Q: The target is a DUF1659 domain-containing protein from Lactobacillales: MKNFESAKLELTYLNVETDKETRITLNGLIENPDTDKVNALALALSDLIEDAFTGAEAVERYTVA

The starting antibody Fv, numbered sequentially along its heavy (H:) and light (L:) chains, with target residues left unprefixed, is: VH: QVQLQQPGSELVRPGASVKLSCKASGYDFSTSAMHWVKQRPGQGLEWIGNIFSGAEYTNYNEKFKRKATLTVDTSSNTAYMELSSLTSEDSAVYFCTVPNKGYWGQGTSVTVSS VL: DVVMTQTPLSLPVSLGDQASISCRSSQSFDDDDKYYYLHWYLQKPGQSPKLLIYKVSNRASGVPDRFSGSGSGTDFTLKISRVEAEDLGVYFCSQDDALSTTFGGGTKLEIK

A model of the two together, with the target as the first chain:
Amino acid sequence: MKNFESAKLELTYLNVETDKETRITLNGLIENPDTDKVNALALALSDLIEDAFTGAEAVERYTVA
Amino acid sequence: QVQLQQPGSELVRPGASVKLSCKASGYDFSTSAMHWVKQRPGQGLEWIGNIFSGAEYTNYNEKFKRKATLTVDTSSNTAYMELSSLTSEDSAVYFCTVPNKGYWGQGTSVTVSS
Amino acid sequence: DVVMTQTPLSLPVSLGDQASISCRSSQSFDDDDKYYYLHWYLQKPGQSPKLLIYKVSNRASGVPDRFSGSGSGTDFTLKISRVEAEDLGVYFCSQDDALSTTFGGGTKLEIK
């Protein structure tokens, strides 16, 4: 039986002038994060770091016994 | 014009809770993070935590994890901070802020008094 | 946890003097796993902090060019080339890593 334990979100940003990538990790997310909420986070962080948002990955952890 | 509106003062009893409000206008509330900052009289600034308004995602200073709870109401563009189990150490001015943009409320003075 | 150390705690000046305020971070801004920004604020008595300098060296809107910021790694400096009466107050630095903020202890700029 699979029991949800935790989720984190990894957001990737690219500085188009330098080709430098930045990855930001957000911990403590609920299971199956809402895409609209992910986009809201990405936009809020994009404004801070002034790089282009290029992708998001959700990583979910479960216990199986 | 950007405004962060906070009530001027709150008088509360020890052991009680208080919920402070911060009404935002003039910028995109749902794609920003609201931060909360404590300042005791004659003291420096302490970061309490933030909330990413659109996602309702929170981060807390470890010192305040059991003291403060951050929430938002996106329909009214209002951020809230609830402070629990109040003591005299909680008497301070509390600011809401978007610090990297320079947006600061005027602060709410909380006085914990028997 | 990041610690921001400001020096001096108090800086007495005469009007027209140059002033220099230092901020040291316990963690380097060159850390590729972290994204850190340093900002400077002025707080006058009874007022909210006001942003002066963001991202080390950029003046906020309406801030006079007598204010300048510099630094890298762990050491950062705010300079005022010619102090005016309106510059008196408490200066704070802050370090922002996208998800959190840490403030320095403050430097009081006051008349000799």

A: Every structure and binding effect here is a model's prediction, with no assay behind it.

Q: Is predicted binding lower or higher after H:F52D/L:D96E/L:L99V?

A: Far lower. In the starting design, our reference, H:F52 in CDR-H2 rests on the target helix at L41, A44 and L45. In CDR-L3, L:L99 meets L26 and L:D96 grazes L48. The variant has no reliable pose, but burying aspartate against a hydrophobic patch is plausibly costly.

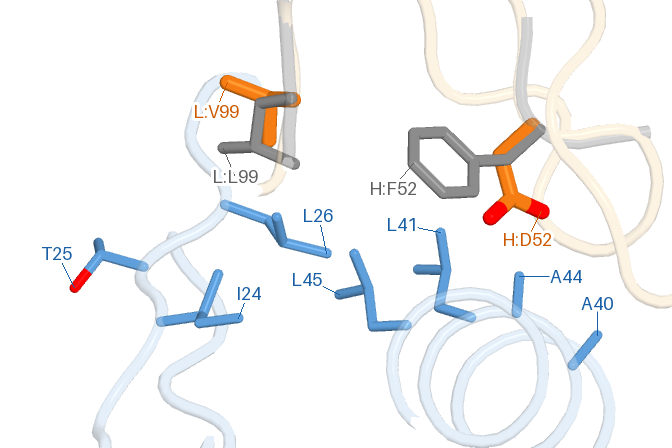
H:F52D and L:L99V near L26, L41 and L45, overlaid on the reference pose, with old side chains gray, new ones orange and target residues blue. In every panel, a dashed line is a polar contact in that particular model; the discussion ignores those that don't recur across predictions.

Q: Which is modelled to bind more tightly, H:T31F/H:S53T or the reference?

A: The variant, which becomes the reference. In CDR-H1, threonine covers only L43, while the larger H:F31 ring also reaches A40. H:K101 settles against D47, and L:K55 and L:D96 against L48. Position H:53 makes no lasting contact either way, so the ring is the likelier contributor, though neither edit is tested alone.

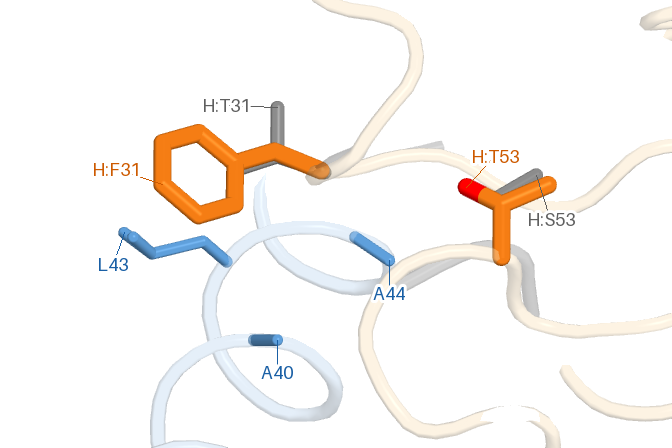
H:T31F and H:S53T with A40, L43 and A44.

Q: Would you expect H:Y57D/L:L99F to loosen the hold on the target?

A: Yes, it loosens in the model. H:Y57 lies against L26, L29 and L41 and hydrogen-bonds to the N27 backbone; aspartate keeps none of this. L:F99 adds L45 to the leucine's I24 and L26, apparently too little to compensate.

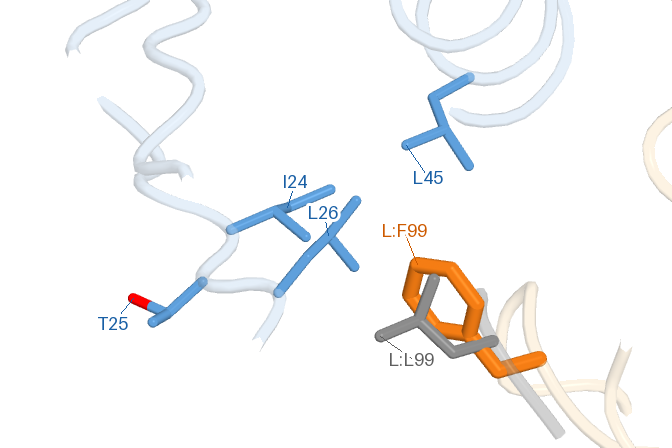
L:L99F with I24, L26 and L45.

Q: Does H:S32I/H:K101H/L:A98Y lower or raise predicted binding?

A: It lowers it greatly, leaving no dependable pose. H:K101 in CDR-H3 forms a salt bridge with D47, which a shorter, mostly neutral histidine is unlikely to maintain. H:S32 skims A44, and L:A98 skims I24, L45 and L48, so their bulkier replacements might also crowd the interface.

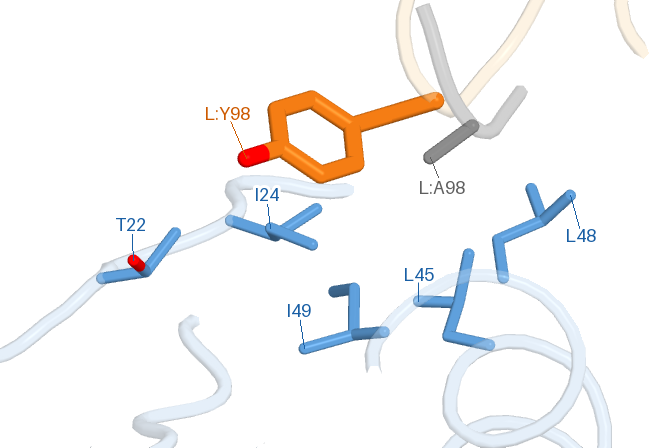
L:A98Y with I24, L45, L48 and I49.

Q: Between H:S30Y/H:F52R/H:Y57K and the reference, which has the tighter computed binding?

A: The reference, by far. H:S30 only brushes A40, but H:F52 and H:Y57 cover the hydrophobic surface around L41. The variant cannot be placed with confidence, perhaps because positive charges replace both rings.

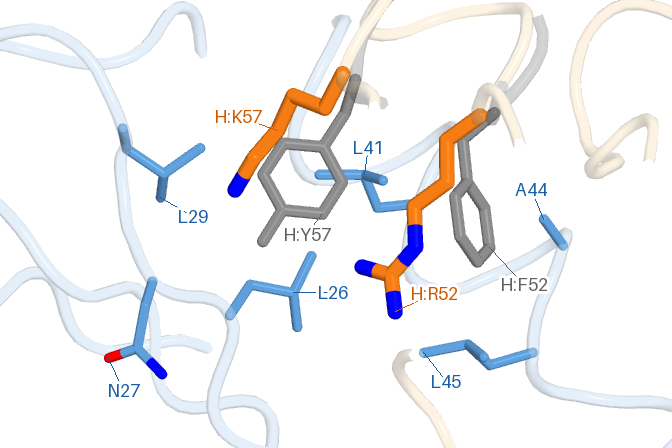
H:Y57K and H:F52R near L26, L41 and L45, overlaid on the reference pose.

Q: Should H:F52V/H:G54N weaken the modelled grip?

A: Yes, severely, and the pose becomes uncertain. Valine is hydrophobic but probably too short to span L41, A44 and L45 as phenylalanine does. H:G54 sits close to K37 and A40, where there may be little room for asparagine.

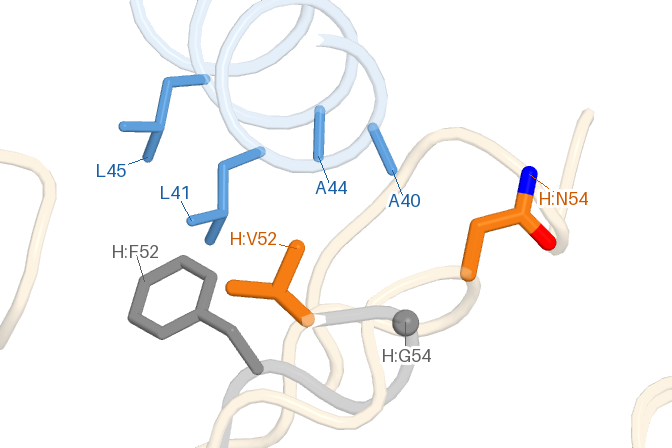
H:F52V and H:G54N with A40, L41, A44 and L45.

Q: Is predicted binding lower or higher with H:F31I/H:K101R/L:D96A?

A: Neither; it is essentially the same, and the reference stays. H:I31 keeps L43 but gives up A40, and L:A96 draws back from L48, while L:A98 moves against I24. Arginine preserves the D47 salt bridge, suggesting that either long, positive side chain can serve.

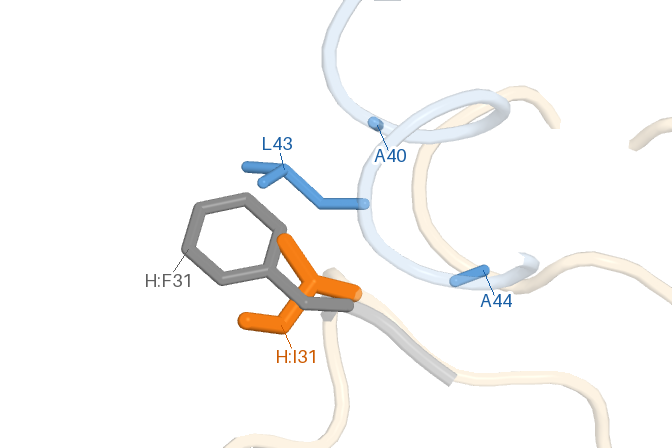
H:F31I with A40, L43 and A44.

Q: Compare H:A55V/L:Y37L with the reference: which is expected to bind more tightly?

A: The reference, by a wide margin. H:V55 meets K37 and L41 just as alanine does. In CDR-L1, however, replacing L:Y37 with leucine trades L48 for I49. L:K55 and L:D96 also lose their packing against L48, although H:N100 moves onto it. Disruption at this end of the helix may explain the drop.

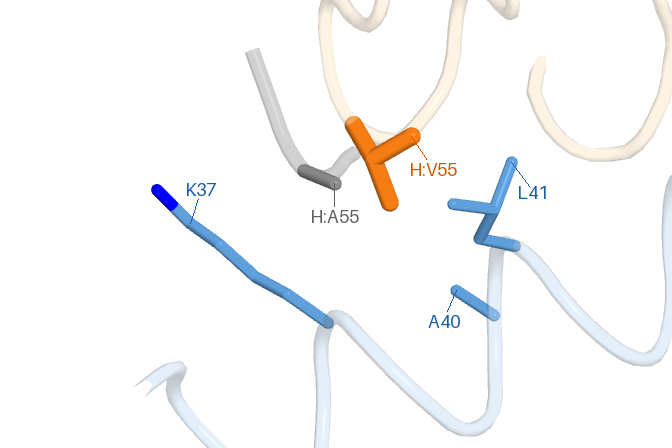
H:A55V with K37, A40 and L41.

Q: Would you expect H:F52Y/H:G54R/H:K101L to loosen the hold?

A: Yes, the prediction is much weaker, with no trustworthy pose. Tyrosine brings a hydroxyl to the nonpolar patch under H:F52, arginine adds bulk and positive charge near K37, and leucine cannot form a salt bridge with D47. Any of these could be responsible.

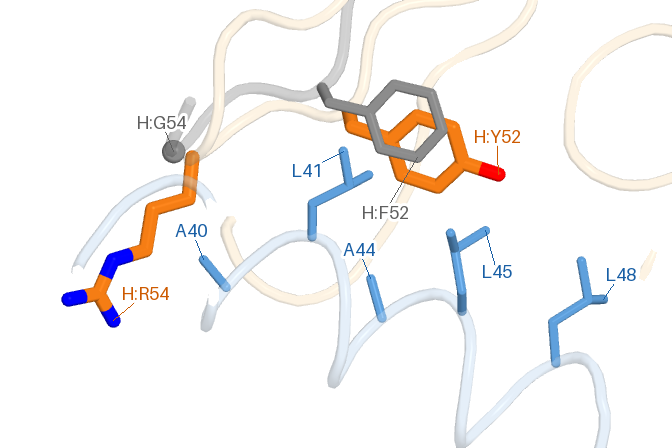
H:F52Y and H:G54R with A40, L41, A44 and L45.

Q: Does computed binding fall or rise after H:F52I/H:K101L/L:K55I?

A: It falls steeply, and no convincing pose remains. L:K55 in CDR-L2 pairs with E50 and hydrogen-bonds to the L48 backbone. Replacing it along with H:K101 removes the partners of both E50 and D47, while isoleucine may fit the L41 patch less well than a flat ring.

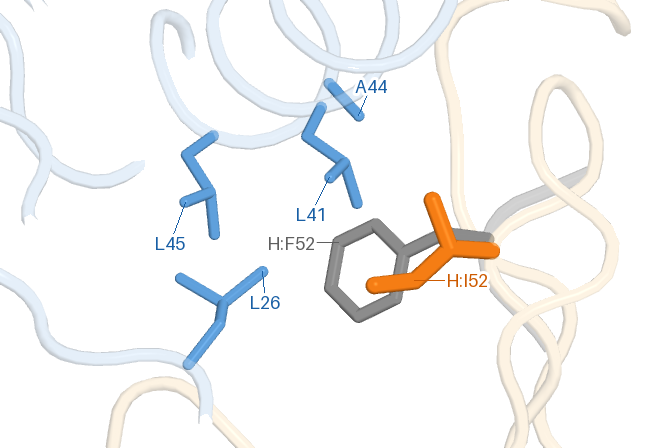
H:F52I near L41, A44 and L45, overlaid on the reference pose.

Q: Which does the model favor, H:A55Q/H:N100K/L:Y37I or the reference?

A: The reference, strongly; the variant's placement is unresolved. Glutamine may be too large where H:A55 nestles against K37 and L41. Lysine brings a charge where H:N100 grazes L48, and isoleucine removes the L:Y37 ring from that same leucine.

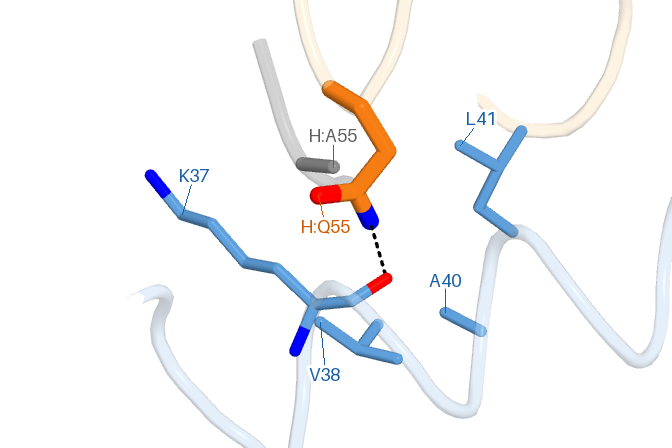
H:A55Q with K37, A40 and L41.

Q: Is H:F31D/H:A55R/L:D32T likely to loosen the hold?

A: Yes, greatly in the model, which finds no credible pose. Aspartate is a poor substitute for the ring on A40 and L43, and arginine could crowd L41 or repel K37. L:D32 has only slight contact with K20, but threonine removes a complementary charge there.

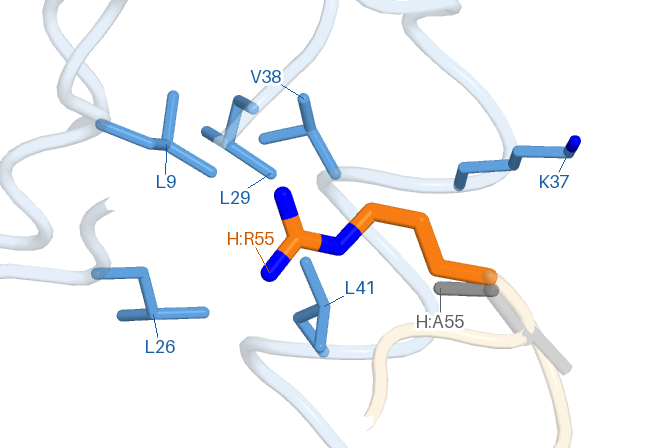
H:A55R near K37 and L41, overlaid on the reference pose.

Q: Is predicted binding lower or higher after H:Y57F/L:Y37W/L:L99V?

A: Lower. H:F57 keeps L29 and L41 but loses L26 and, lacking a hydroxyl, the N27 hydrogen bond. The shorter L:V99 leaves I24 and only skims L26. L:W37 reaches I49 as well as L48, but the thinner coverage of the target's strand seems to outweigh that.

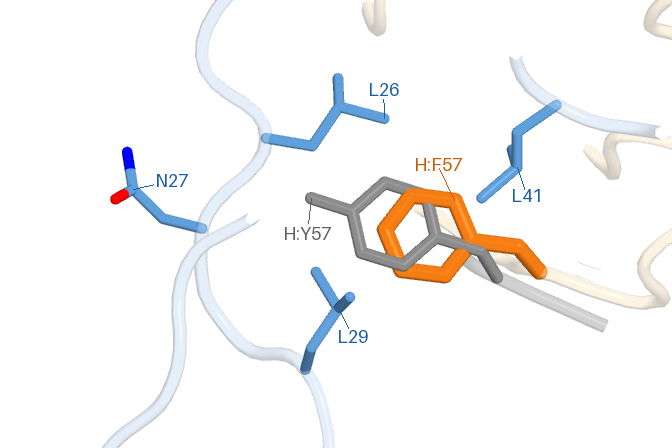
H:Y57F with L26, N27, L29 and L41.

Q: Compare H:P99L/H:N100I/L:A98L with the reference: which is predicted to bind more tightly?

A: The variant, which takes over as the reference. Where alanine only skims the surface, L:L98 sits firmly against I24, L45, L48 and I49, between strand and helix. H:I100 lies against D47 and L48, whereas asparagine only grazes L48. Position H:99 stays out of steady contact.

Elsewhere, L:D32 meets K20, L:D33 forms a salt bridge with it, and L:Y35 reaches D51, while L:D96 eases off L48 and L:L99 off I24. Fuller hydrophobic burial plausibly helps, but the credit belongs to the edits together.

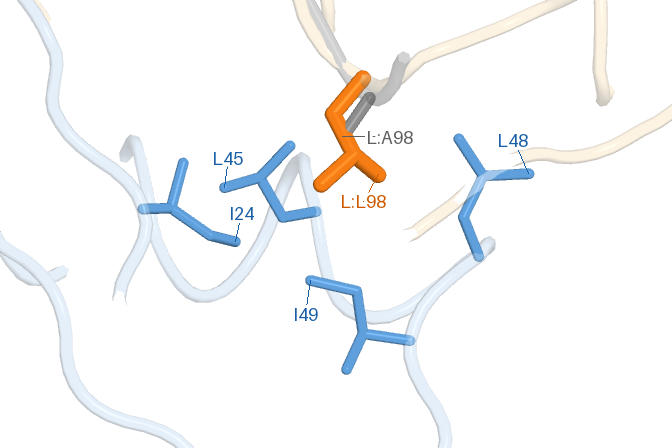
L:A98L with I24, L45, L48 and I49.

Q: Would you expect H:S32G/H:F52W/L:Y37V to loosen the hold?

A: Yes, the computed loss is large. Glycine skims A44 as serine does, and H:W52 keeps phenylalanine's contacts while adding L48. But L:V37 loses the tyrosine's packing on L48 and the hydrogen bond this reference has to its backbone. H:F31 also slides from A40 toward A44 and D47, so the larger tryptophan may be shifting the fit.

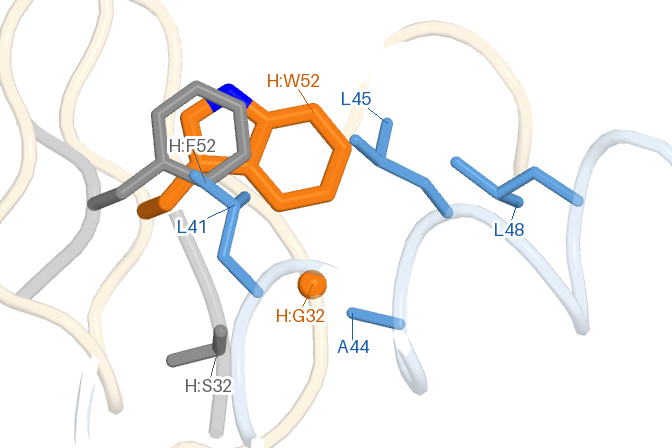
H:F52W and H:S32G with L41, A44, L45 and L48.

Q: Does H:I100N/L:D31P lower or raise modelled binding?

A: It lowers it. H:N100 keeps L48 but loses D47. Position L:31 has no steady contact in either form, yet its neighbors L:D32 and L:D33 let go of K20, and L:Y37 loses its hydrogen bond. Proline may reshape CDR-L1, so this step does not isolate the value of isoleucine.

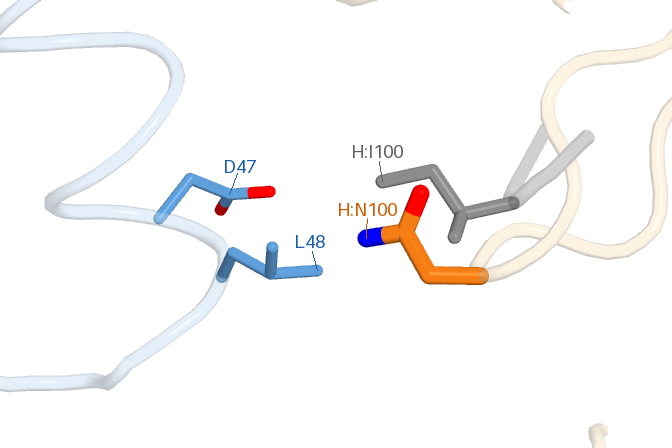
H:I100N with D47 and L48.

Q: Which should bind more tightly, L:Y35N/L:Y37F or the reference?

A: The reference is predicted to be much tighter. L:Y35 spreads over T22, I24, I49 and D51 and hydrogen-bonds to D51; asparagine makes no lasting contact. L:F37 still lies against L48 but has no hydroxyl for its backbone. Both the lost surface and the lost bonds probably matter.

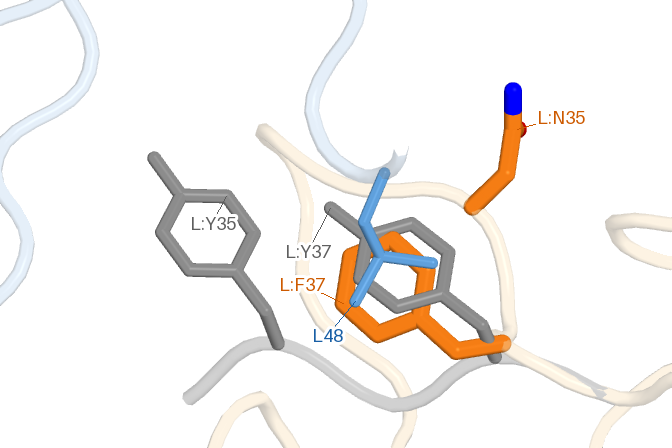
L:Y35N and L:Y37F near L48, with the reference overlaid on the variant's pose.

Q: Would you expect H:S32G/L:L98I/L:L99H to loosen the hold?

A: Yes, predicted binding drops sharply, without a reliable pose. Isoleucine branches closer to the backbone and may not fill the space L:L98 occupies among I24, L45, L48 and I49. Histidine is more polar than L:L99 against L26, and glycine could make CDR-H1 more flexible near A44.

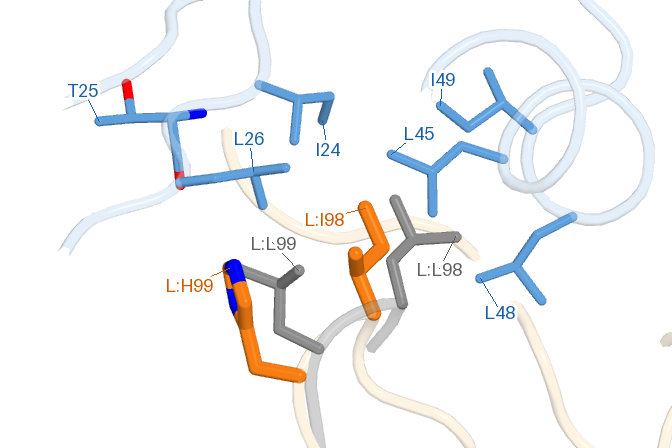
L:L98I and L:L99H with I24, L26, L45 and L48.

Q: Which design is best overall?

A: The one carrying H:T31F/H:S53T and H:P99L/H:N100I/L:A98L. It is predicted to bind far better than the start, with moderate confidence in its interface.

Its sequence is: VH: QVQLQQPGSELVRPGASVKLSCKASGYDFSFSAMHWVKQRPGQGLEWIGNIFTGAEYTNYNEKFKRKATLTVDTSSNTAYMELSSLTSEDSAVYFCTVLIKGYWGQGTSVTVSS VL: DVVMTQTPLSLPVSLGDQASISCRSSQSFDDDDKYYYLHWYLQKPGQSPKLLIYKVSNRASGVPDRFSGSGSGTDFTLKISRVEAEDLGVYFCSQDDLLSTTFGGGTKLEIK

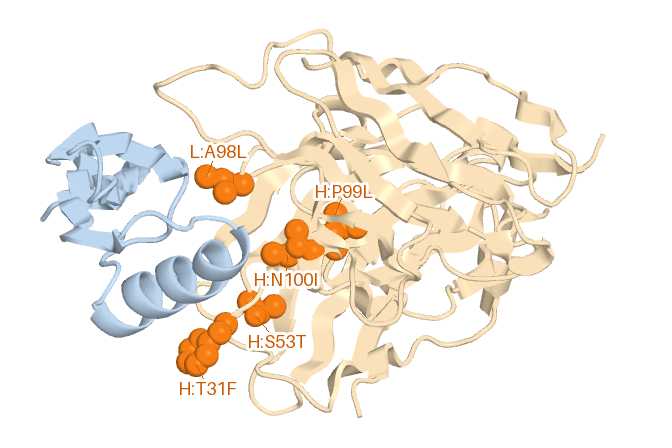
The final complex, with the target pale blue, the binder pale orange and side chains that differ from the start as orange spheres.

Q: What does this target want from a binder?

A: The predictions favor well-fitted hydrophobic side chains over its helix and neighboring strand. That means phenylalanine at H:52 on L41, A44 and L45, leucine at L:98 between I24 and L48, leucine at L:99 on L26, and isoleucine at H:100 beside L48. A sizeable nonpolar residue suits H:31 against L43, and small residues look safest at H:54 and H:55.

Around this core, they favor tyrosines that both cover surface and hydrogen-bond: H:Y57 to the N27 backbone, L:Y37 to the L48 backbone and L:Y35 to D51. Complementary charges line the rim, with lysine or arginine at H:101 for D47, L:K55 for E50 and L:D33 for K20.

They disfavor charges on the hydrophobic core, removing those salt bridges, and replacing H:F52 or the tyrosines, even with similar rings. Since every step combines edits, these preferences for individual positions remain inferences.